Picture a strand edge built mostly from isoleucine, alanine and tryptophan, with one aspartate in the middle of it. That lone negative charge is the most distinctive residue of the site we'll look at. It belongs to the 4HBT domain-containing protein from Meloidogyne, and beside its strand lies a helix offering valine, threonine, alanine and isoleucine. Everything said here about structure and binding was computed, from modelled complexes and the scores of their interfaces; nothing was measured.

Target sequence: MTATLIDIVTTTALIATPQGRPGVSIDLTINYLAPAKLGETIIIDAWVNKLGKTLGYTSANIYRKSDNTKIVTALHTKAFPIGYNKLI
Starting binder, 90 residues: SGARVTVEITQDPNGGTAEVEMNMPVENEEILDNIIKAYLEMAERSDDPQVAEALREMAAAVKREKDAGSKKLSFKVKLKNAAAILLALN

Predicted complex (target, then binder):
């Protein structure tokens, strides 16, 4: 479930990057650094490290808003293979 | 020169809903269209109906910002079925 959240936000960052596309996930590494608590606000920061022709490299961090504790750090690599299609 | 996206999520302490706030600069409507399409495609591929519904609600929120002519993506949406997205953090 954390992977779904990371995927959504890093994909949004990729699409907002010039020539960016959603691609398909080929690697997702998630480090869980602290527990999340119900009822608290979390902040997800995602950005593109590099957008190549066939690979997109993204990062995300998740913080607890109240004290800026890092809850998660993640690396997400997406691919744009030849013949990438948009079919489901 | 990649884009950076910041999202704030507050889950209702009693469960059941979460408020999602997303903020990012947007240079043109094509970016908003591509985000909407991506969220809908992710919803179609999801095996979890609650995740799919959340993605469709987020796509609708982006479309409302597009229709309003916003120069940045800034929305708040309450996700009725956000538990599947957020419980993975616990």
């Amino acid at each position: 479930m954390t992977a779904t959240l990371i995927d959504i936000v890093t994909t949004t960052a990729l699409i907002a990057t010039p020539q960016g596309r959603p691609g398909v996930s080929i690697d997702l590494t998630i480090n869980y650094l602290a527990p999340a608590k119900l009822g608290e606000t979390i902040i997800i920061d995602a950005w593109v490290n590099k957008l190549g022709k066939t690979l997109g490299y993204t990062s995300a961090n998740i913080y607890r808003k109240s004290d800026n504790t890092k809850i998660v750090t993640a690396l997400h690599t997406k691919a744009f293979p030849i013949g990438y299609n948009k079919l489901i | 020169s990649g884009a950076r996206v910041t999202v704030e999520i507050t889950q209702d302490p009693n469960g059941g809903t979460a408020e999602v706030e997303m903020n990012m600069p947007v240079e043109n409507e094509e970016i908003l269209d591509n985000i909407i399409k991506a969220y809908l495609e992710m919803a179609e591929r999801s095996d979890d109906p609650q995740v799919a519904e959340a993605l469709r609600e987020m796509a609708a929120a982006v479309k409302r910002e597009k229709d309003a002519g916003s120069k940045k993506l800034s929305f708040k949406v309450k996700l009725k079925n956000a538990a599947a997205i957020l419980l993975a953090l616990n």

In the target, the aspartate is Asp45, and the helix carries Val9, Thr12, Ala13 and Ala16. The binder's first strand, residues 4 to 11, paired with the target's edge strand. Its helices covered the target's helix and N-terminus. Each round made several substitutions at once in the best design so far, which I'll call the reference.

Round one was A3H/I9K/K37I/V51I. Predicted binding was weaker, so the starting design stayed the reference. In the first strand, Ile9 had rested on the target's Leu5 and Ile42 and paired with Ile42 through its backbone. Lys9 made only fleeting contacts, plausibly because its charge suited that greasy spot poorly. His3, in the loop before the strand, did reach Ala13 and Ala16. Positions 37 and 51 had little contact before or after.

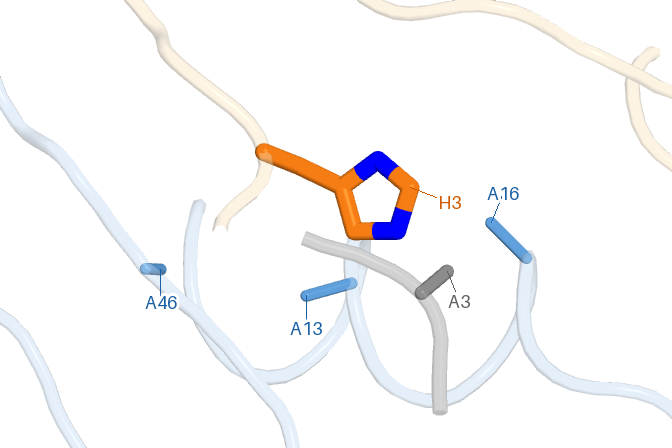
Substitution A3H near the target's Ala13, Ala16 and Ala46, with the old side chain gray, the new one orange and the target's residues blue. Each close-up shows one of several predicted models, with close polar atoms joined by dashes; a bond that most other predictions lack is treated as absent in the text.

The second round brought P13T/Y39K/R45F/A88F. By the score, this design was inferior, and the reference did not change. On the first helix, Tyr39 had covered the target's Ile8 and hydrogen-bonded to Thr12; Lys39 kept only a glancing touch on Thr12. Losing an aromatic ring beside Ile8 probably hurt. Phe88, on the last helix, reached Met1, Thr2 and Thr4, but its neighbor Leu89 lost its hold on Thr2. Thr13 held Gly39 less firmly than Pro13 had, and Phe45 found no partner.

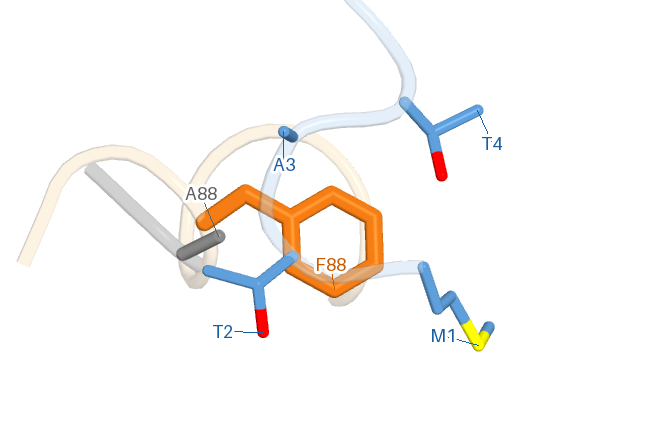
Substitution A88F beside the target's Met1, Thr2, Ala3 and Thr4.

Next came E8M/I9E/K37A. The predicted effect was close to neutral, and the starting design remained the reference. Glu8 had formed a salt bridge with the target's Lys65, while Met8 only brushed Thr41. Glu9 gave up Leu5 and Ile42 but settled on Leu38 and Gly39, with its side chain hydrogen-bonded to Gly39's backbone. The binder also shifted in its pose, so these new contacts may have offset the lost ones.

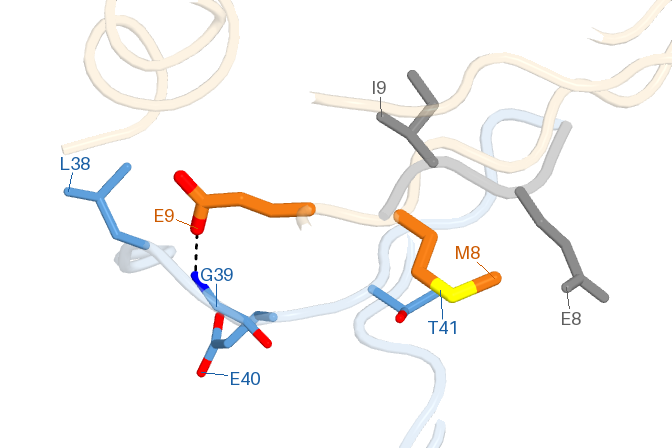
Substitutions I9E and E8M near the target's Leu38, Gly39, Glu40 and Thr41.

Round four combined G2N/V5I/Q11F. This design was predicted to bind better, and it became the new reference. Asn2, in the leading loop, lay against Thr17 and Val48 and hydrogen-bonded through its side chain to Val48's backbone; Gly2 had offered little. Ile5 kept Val5's contacts and added Ala46. Phe11, at the strand's end, covered Leu38 and Ile42 and paired with Gly39 and Glu40, where Gln11 had touched only Leu38. A large aromatic plausibly suits those greasy neighbors better, though the round can't separate the three changes.

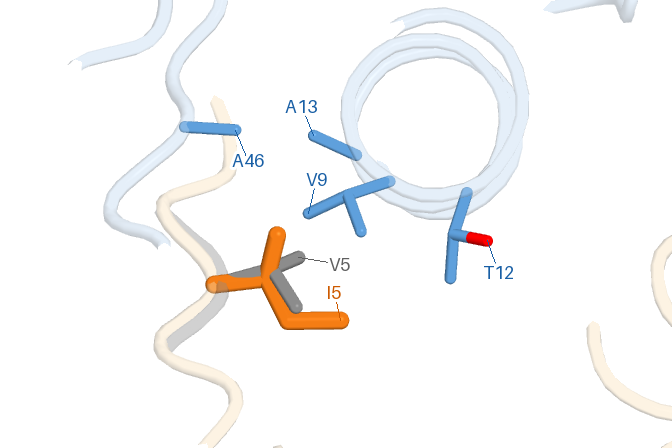
Substitution V5I against the target's Val9, Thr12, Ala13 and Ala46.

On that new reference, the fifth round placed I5T/E8L/N34Q/A82Q. The score hardly moved, and the reference was kept. Thr5 still met Val9, Thr12 and Ala13 but lost its side-chain contact with Ala46. Leu8 traded the Lys65 salt bridge for contact with Thr41. Gln34 gained Ile15 and Gln82 gained Leu38, which may have balanced the losses, including Asn2's contacts.

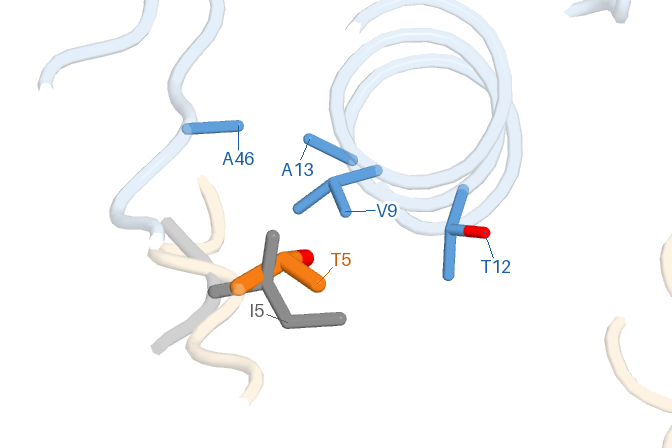
Substitution I5T beside the target's Val9, Thr12, Ala13 and Ala46.

Round six was A3I/F11Y/L86S. It was predicted to bind worse, so the reference held. Ile3 kept Ala16 and Thr17 but lost Ala13 and both of Ala3's backbone hydrogen bonds. Tyr11 stayed on Ile42 while giving up Leu38 and the pairing with Gly39 and Glu40. On the last helix, Leu86 had covered Ala36, Lys37 and Leu38; Ser86, small and polar, presumably couldn't replace it.

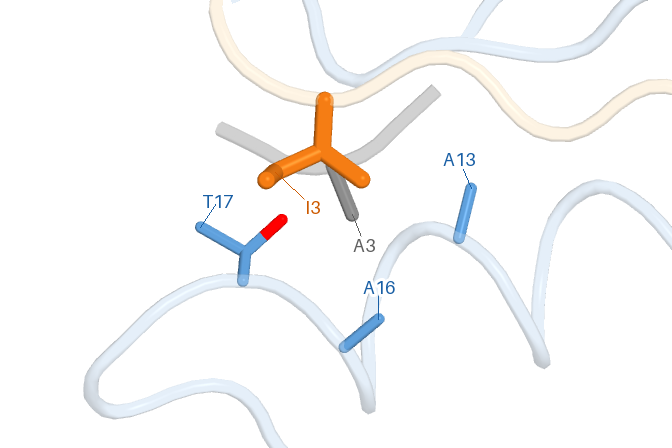
Substitution A3I near the target's Ala13, Ala16 and Thr17.

The seventh round made I5W/P13L/L86Y/A88H. The predicted effect was strongly negative, and the reference stayed put. Trp5 kept Val9, Thr12, Ala13 and the backbone pairing, but not its side-chain contact with Ala46. Leu13 moved from Gly39 to Leu38. Tyr86 lost Ala36, though it gained a hydrogen bond to Leu38's backbone, and His88 lost its backbone bonds to Thr2. Trp5's bulk may have strained its surroundings, but the contacts alone don't explain so large a drop.

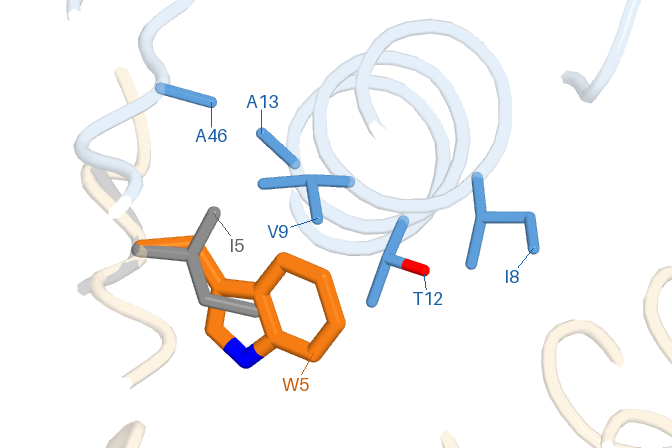
Substitution I5W with the target's Ile8, Val9, Thr12, Ala13 and Ala46.

Then came I5V/F11Q/M22I/N23S. Predicted binding was weaker, and nothing was carried forward. Val5 resembled Ile5 but gave up Ala46. Gln11 kept Leu38 and lost both Ile42 and the strand pairing with Gly39 and Glu40, a likely cost of putting a polar side chain there. On the second strand, Ile22 and Ser23 had no lasting contact.

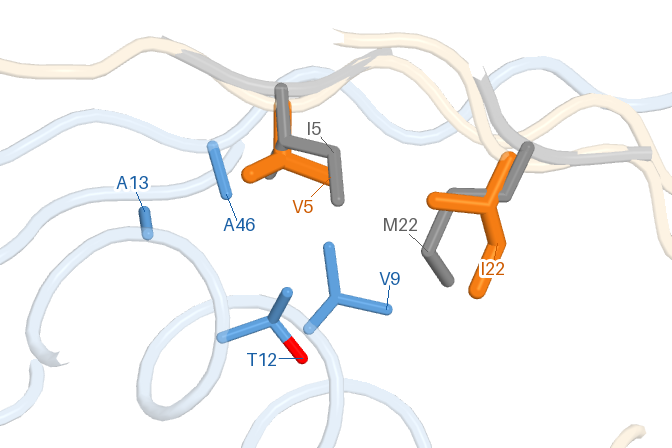
Substitutions I5V and M22I, with the target's Val9, Thr12, Ala13 and Ala46.

Round nine joined T6H/Y39W/L87K/A88G. By the score this design was superior, and it took over as the reference. His6, in the middle of the first strand, rested on Ile43 and hydrogen-bonded to Asp45; Thr6 had only grazed both. Trp39 kept Tyr39's contact with Ile8 and hydrogen bond to Thr12. Lys87 faced no target residue. Gly88 gave up Met1 but kept a backbone hydrogen bond to Thr2. The larger, polar His6 may have helped at Asp45, though no variant isolated it.

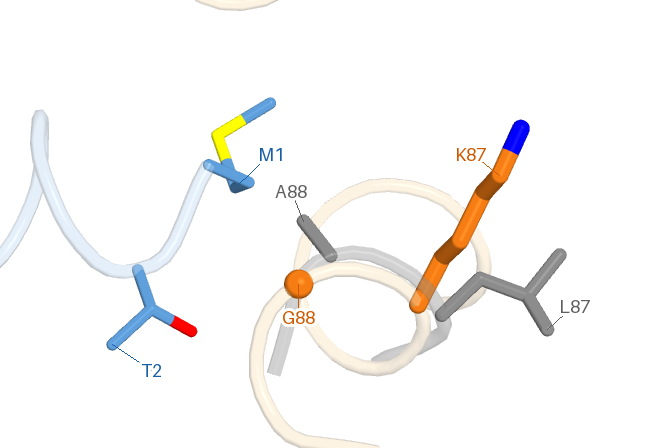
Substitutions A88G and L87K near the target's Met1 and Thr2.

From there, the tenth round tested N2Y/A3H/V7M/I35S. The predicted effect was negative, so the round-nine design remained the reference. Tyr2 reached further, to Lys50 and Leu51, with its side chain bonded to Leu51's backbone instead of Val48's. His3 lost Ala3's backbone bonds to Thr17 and Val48, while Met7 added Val9. On the first helix, Ile35 had sat firmly on Thr12 and Ile15; Ser35, smaller and polar, was probably a poor match for Ile15.

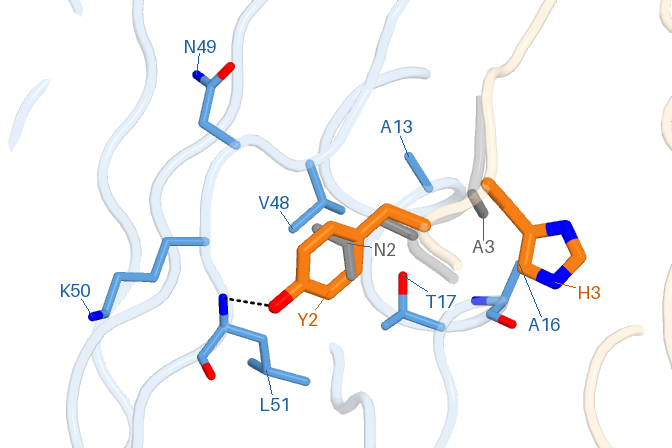
Substitutions A3H and N2Y around the target's Ala13, Ala16, Thr17, Val48, Asn49, Lys50 and Leu51.

Round eleven was A3G/I5V/I85L. It came out about level with the reference, which stayed. Gly3 kept only the backbone pairing with Val48. Val5 lost Val9 and Ala46 but regained Ala13, and Leu85 swapped a faint touch on Met1 for one on Leu5. Asn2 lost its contacts too, so the contacts don't tell us why the score held.

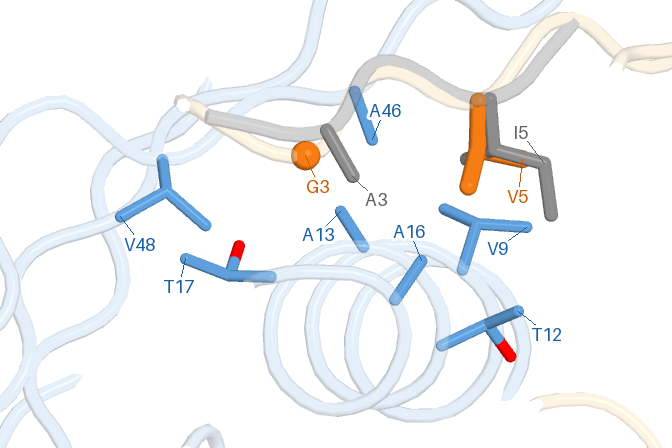
Substitutions I5V and A3G near the target's Val9, Thr12, Ala13, Ala16, Thr17, Ala46 and Val48.

The twelfth round carried I9V/F11G/I31M. Predicted binding was much weaker, and the reference was retained. Val9 lost Leu5, Ile42, Ile44 and the backbone pairing. Gly11 touched nothing steadily where Phe11 had covered Leu38 and Ile42; with no side chain, it had nothing to cover them with, a likely part of the loss. Met31 stayed on Ala16, as Ile31 had.

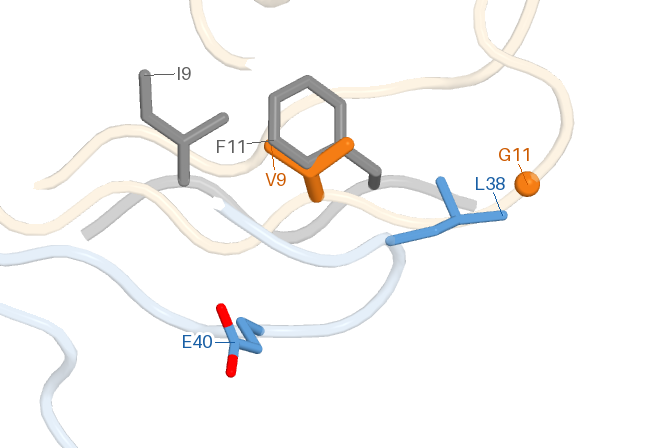
Substitutions I9V and F11G near the target's Leu38 and Glu40.

Round thirteen put in I5M/E8F/I35L/A84S. The score was essentially unchanged, and so was the reference. Met5 held Thr12 and Ala46 and exchanged Val9 for Ala13. Phe8 gave up the Lys65 salt bridge for Thr41 and Ile43, perhaps an even trade of charge for greasy contact. Leu35 matched Ile35's contacts, and Ser84 changed little.

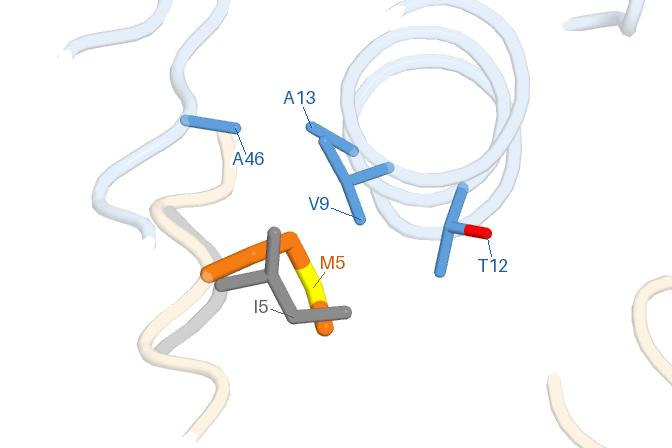
Substitution I5M against the target's Val9, Thr12, Ala13 and Ala46.

After that came N2W/H6D/I35L/A84L. This version was predicted to bind worse, leaving the reference in place. Trp2 spread over Asn49, Lys50 and Leu51 as well as Thr17 and Val48, but lost Asn2's hydrogen bond. Asp6 put a negative charge close to the negative Asp45, and repulsion is a reasonable suspect. Leu35 again matched Ile35, and Leu84 still only skimmed Met1.

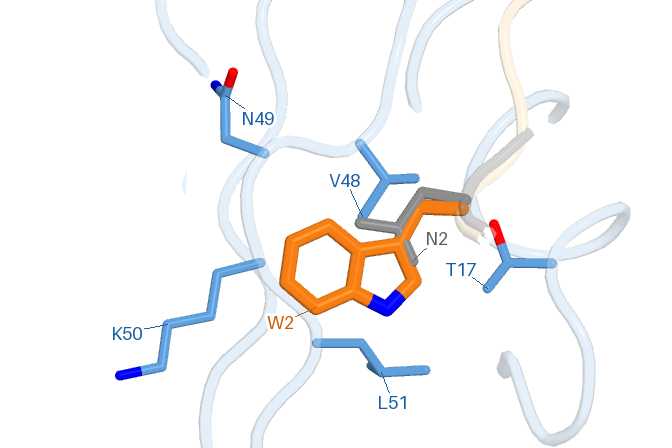
Substitution N2W across the target's Thr17, Val48, Asn49, Lys50 and Leu51.

Round fifteen was N2L/I9Y/I35F/G88V. By the score it was far inferior, and the reference stood. Tyr9 kept Ile42 and its backbone pairing but lost Leu5 and Ile44, perhaps because the larger, more polar ring fitted there poorly. Leu2 lost Thr17 and the hydrogen bond to Val48. Phe35 exchanged Ile15 for Ala16, and Val88 gained Thr4 and Leu5 while losing its backbone bond to Thr2.

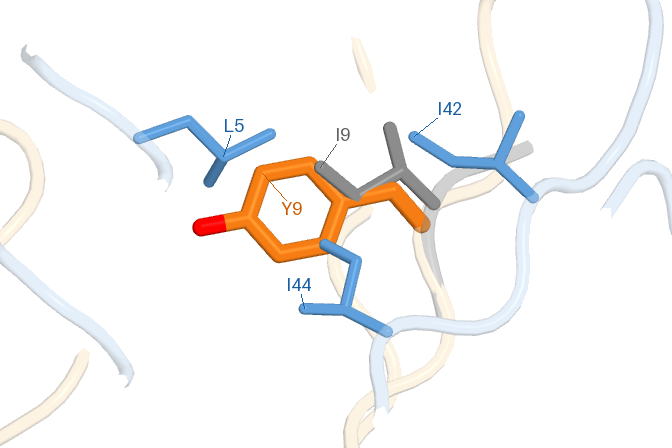
Substitution I9Y beside the target's Leu5, Ile42 and Ile44.

The sixteenth round made N2L/V7T/I9P/I85L. Its predicted effect was negative, and the reference was unchanged. Pro9 kept Ile42 but lost Leu5, Ile44 and the backbone pairing. Thr7 still met Ile44 without pairing to it, and Leu2 held only Val48. With the strand pairing broken at two positions, weaker predicted binding is unsurprising. Leu85 made only passing contacts.

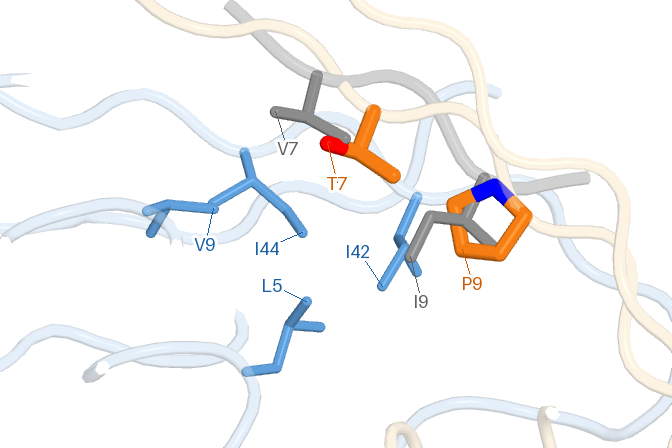
Substitutions I9P and V7T near the target's Leu5, Val9, Ile42 and Ile44.

The best design overall was therefore the one from round nine, carrying G2N/V5I/T6H/Q11F/Y39W/L87K/A88G. It was predicted to bind far better than the starting design.

Final binder: SNARIHVEITFDPNGGTAEVEMNMPVENEEILDNIIKAWLEMAERSDDPQVAEALREMAAAVKREKDAGSKKLSFKVKLKNAAAILKGLN

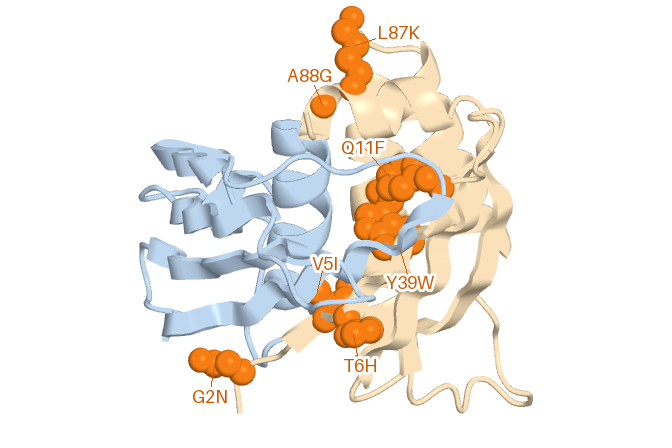
The whole final complex, target pale blue and binder pale orange, with the side chains that differ from the start as orange spheres.

So what does this target want? The predictions favor a first strand that stays paired with the target's edge strand. Position 11 should be a large, purely greasy aromatic: Phe arrived with a gain, while Tyr, Gln and Gly all came in losing rounds. Position 9 favors Ile, over Leu5, Ile42 and Ile44. Lys, Val, Tyr and Pro there accompanied losses; Glu broke even, but in a shifted pose. Position 5 is more forgiving: Thr, Val and Met each appeared in a level round, though Val also appeared in a losing one and Trp in a very poor one.

Near Asp45, a polar, non-acidic side chain such as His6 looks sensible, and Asp is best avoided. Asn2 suits Val48's backbone, whereas Tyr, Trp and Leu came with losses. Position 3 should stay small. On the helices, the predictions favor an aromatic at 39 over Ile8, a greasy residue at 35, Leu at 86, and Gly or Ala at 88. Glu8's salt bridge with Lys65 appears dispensable, since Met, Leu and Phe all came in level rounds. Most of these substitutions traveled together, so treat each lesson as a lead, not a proof.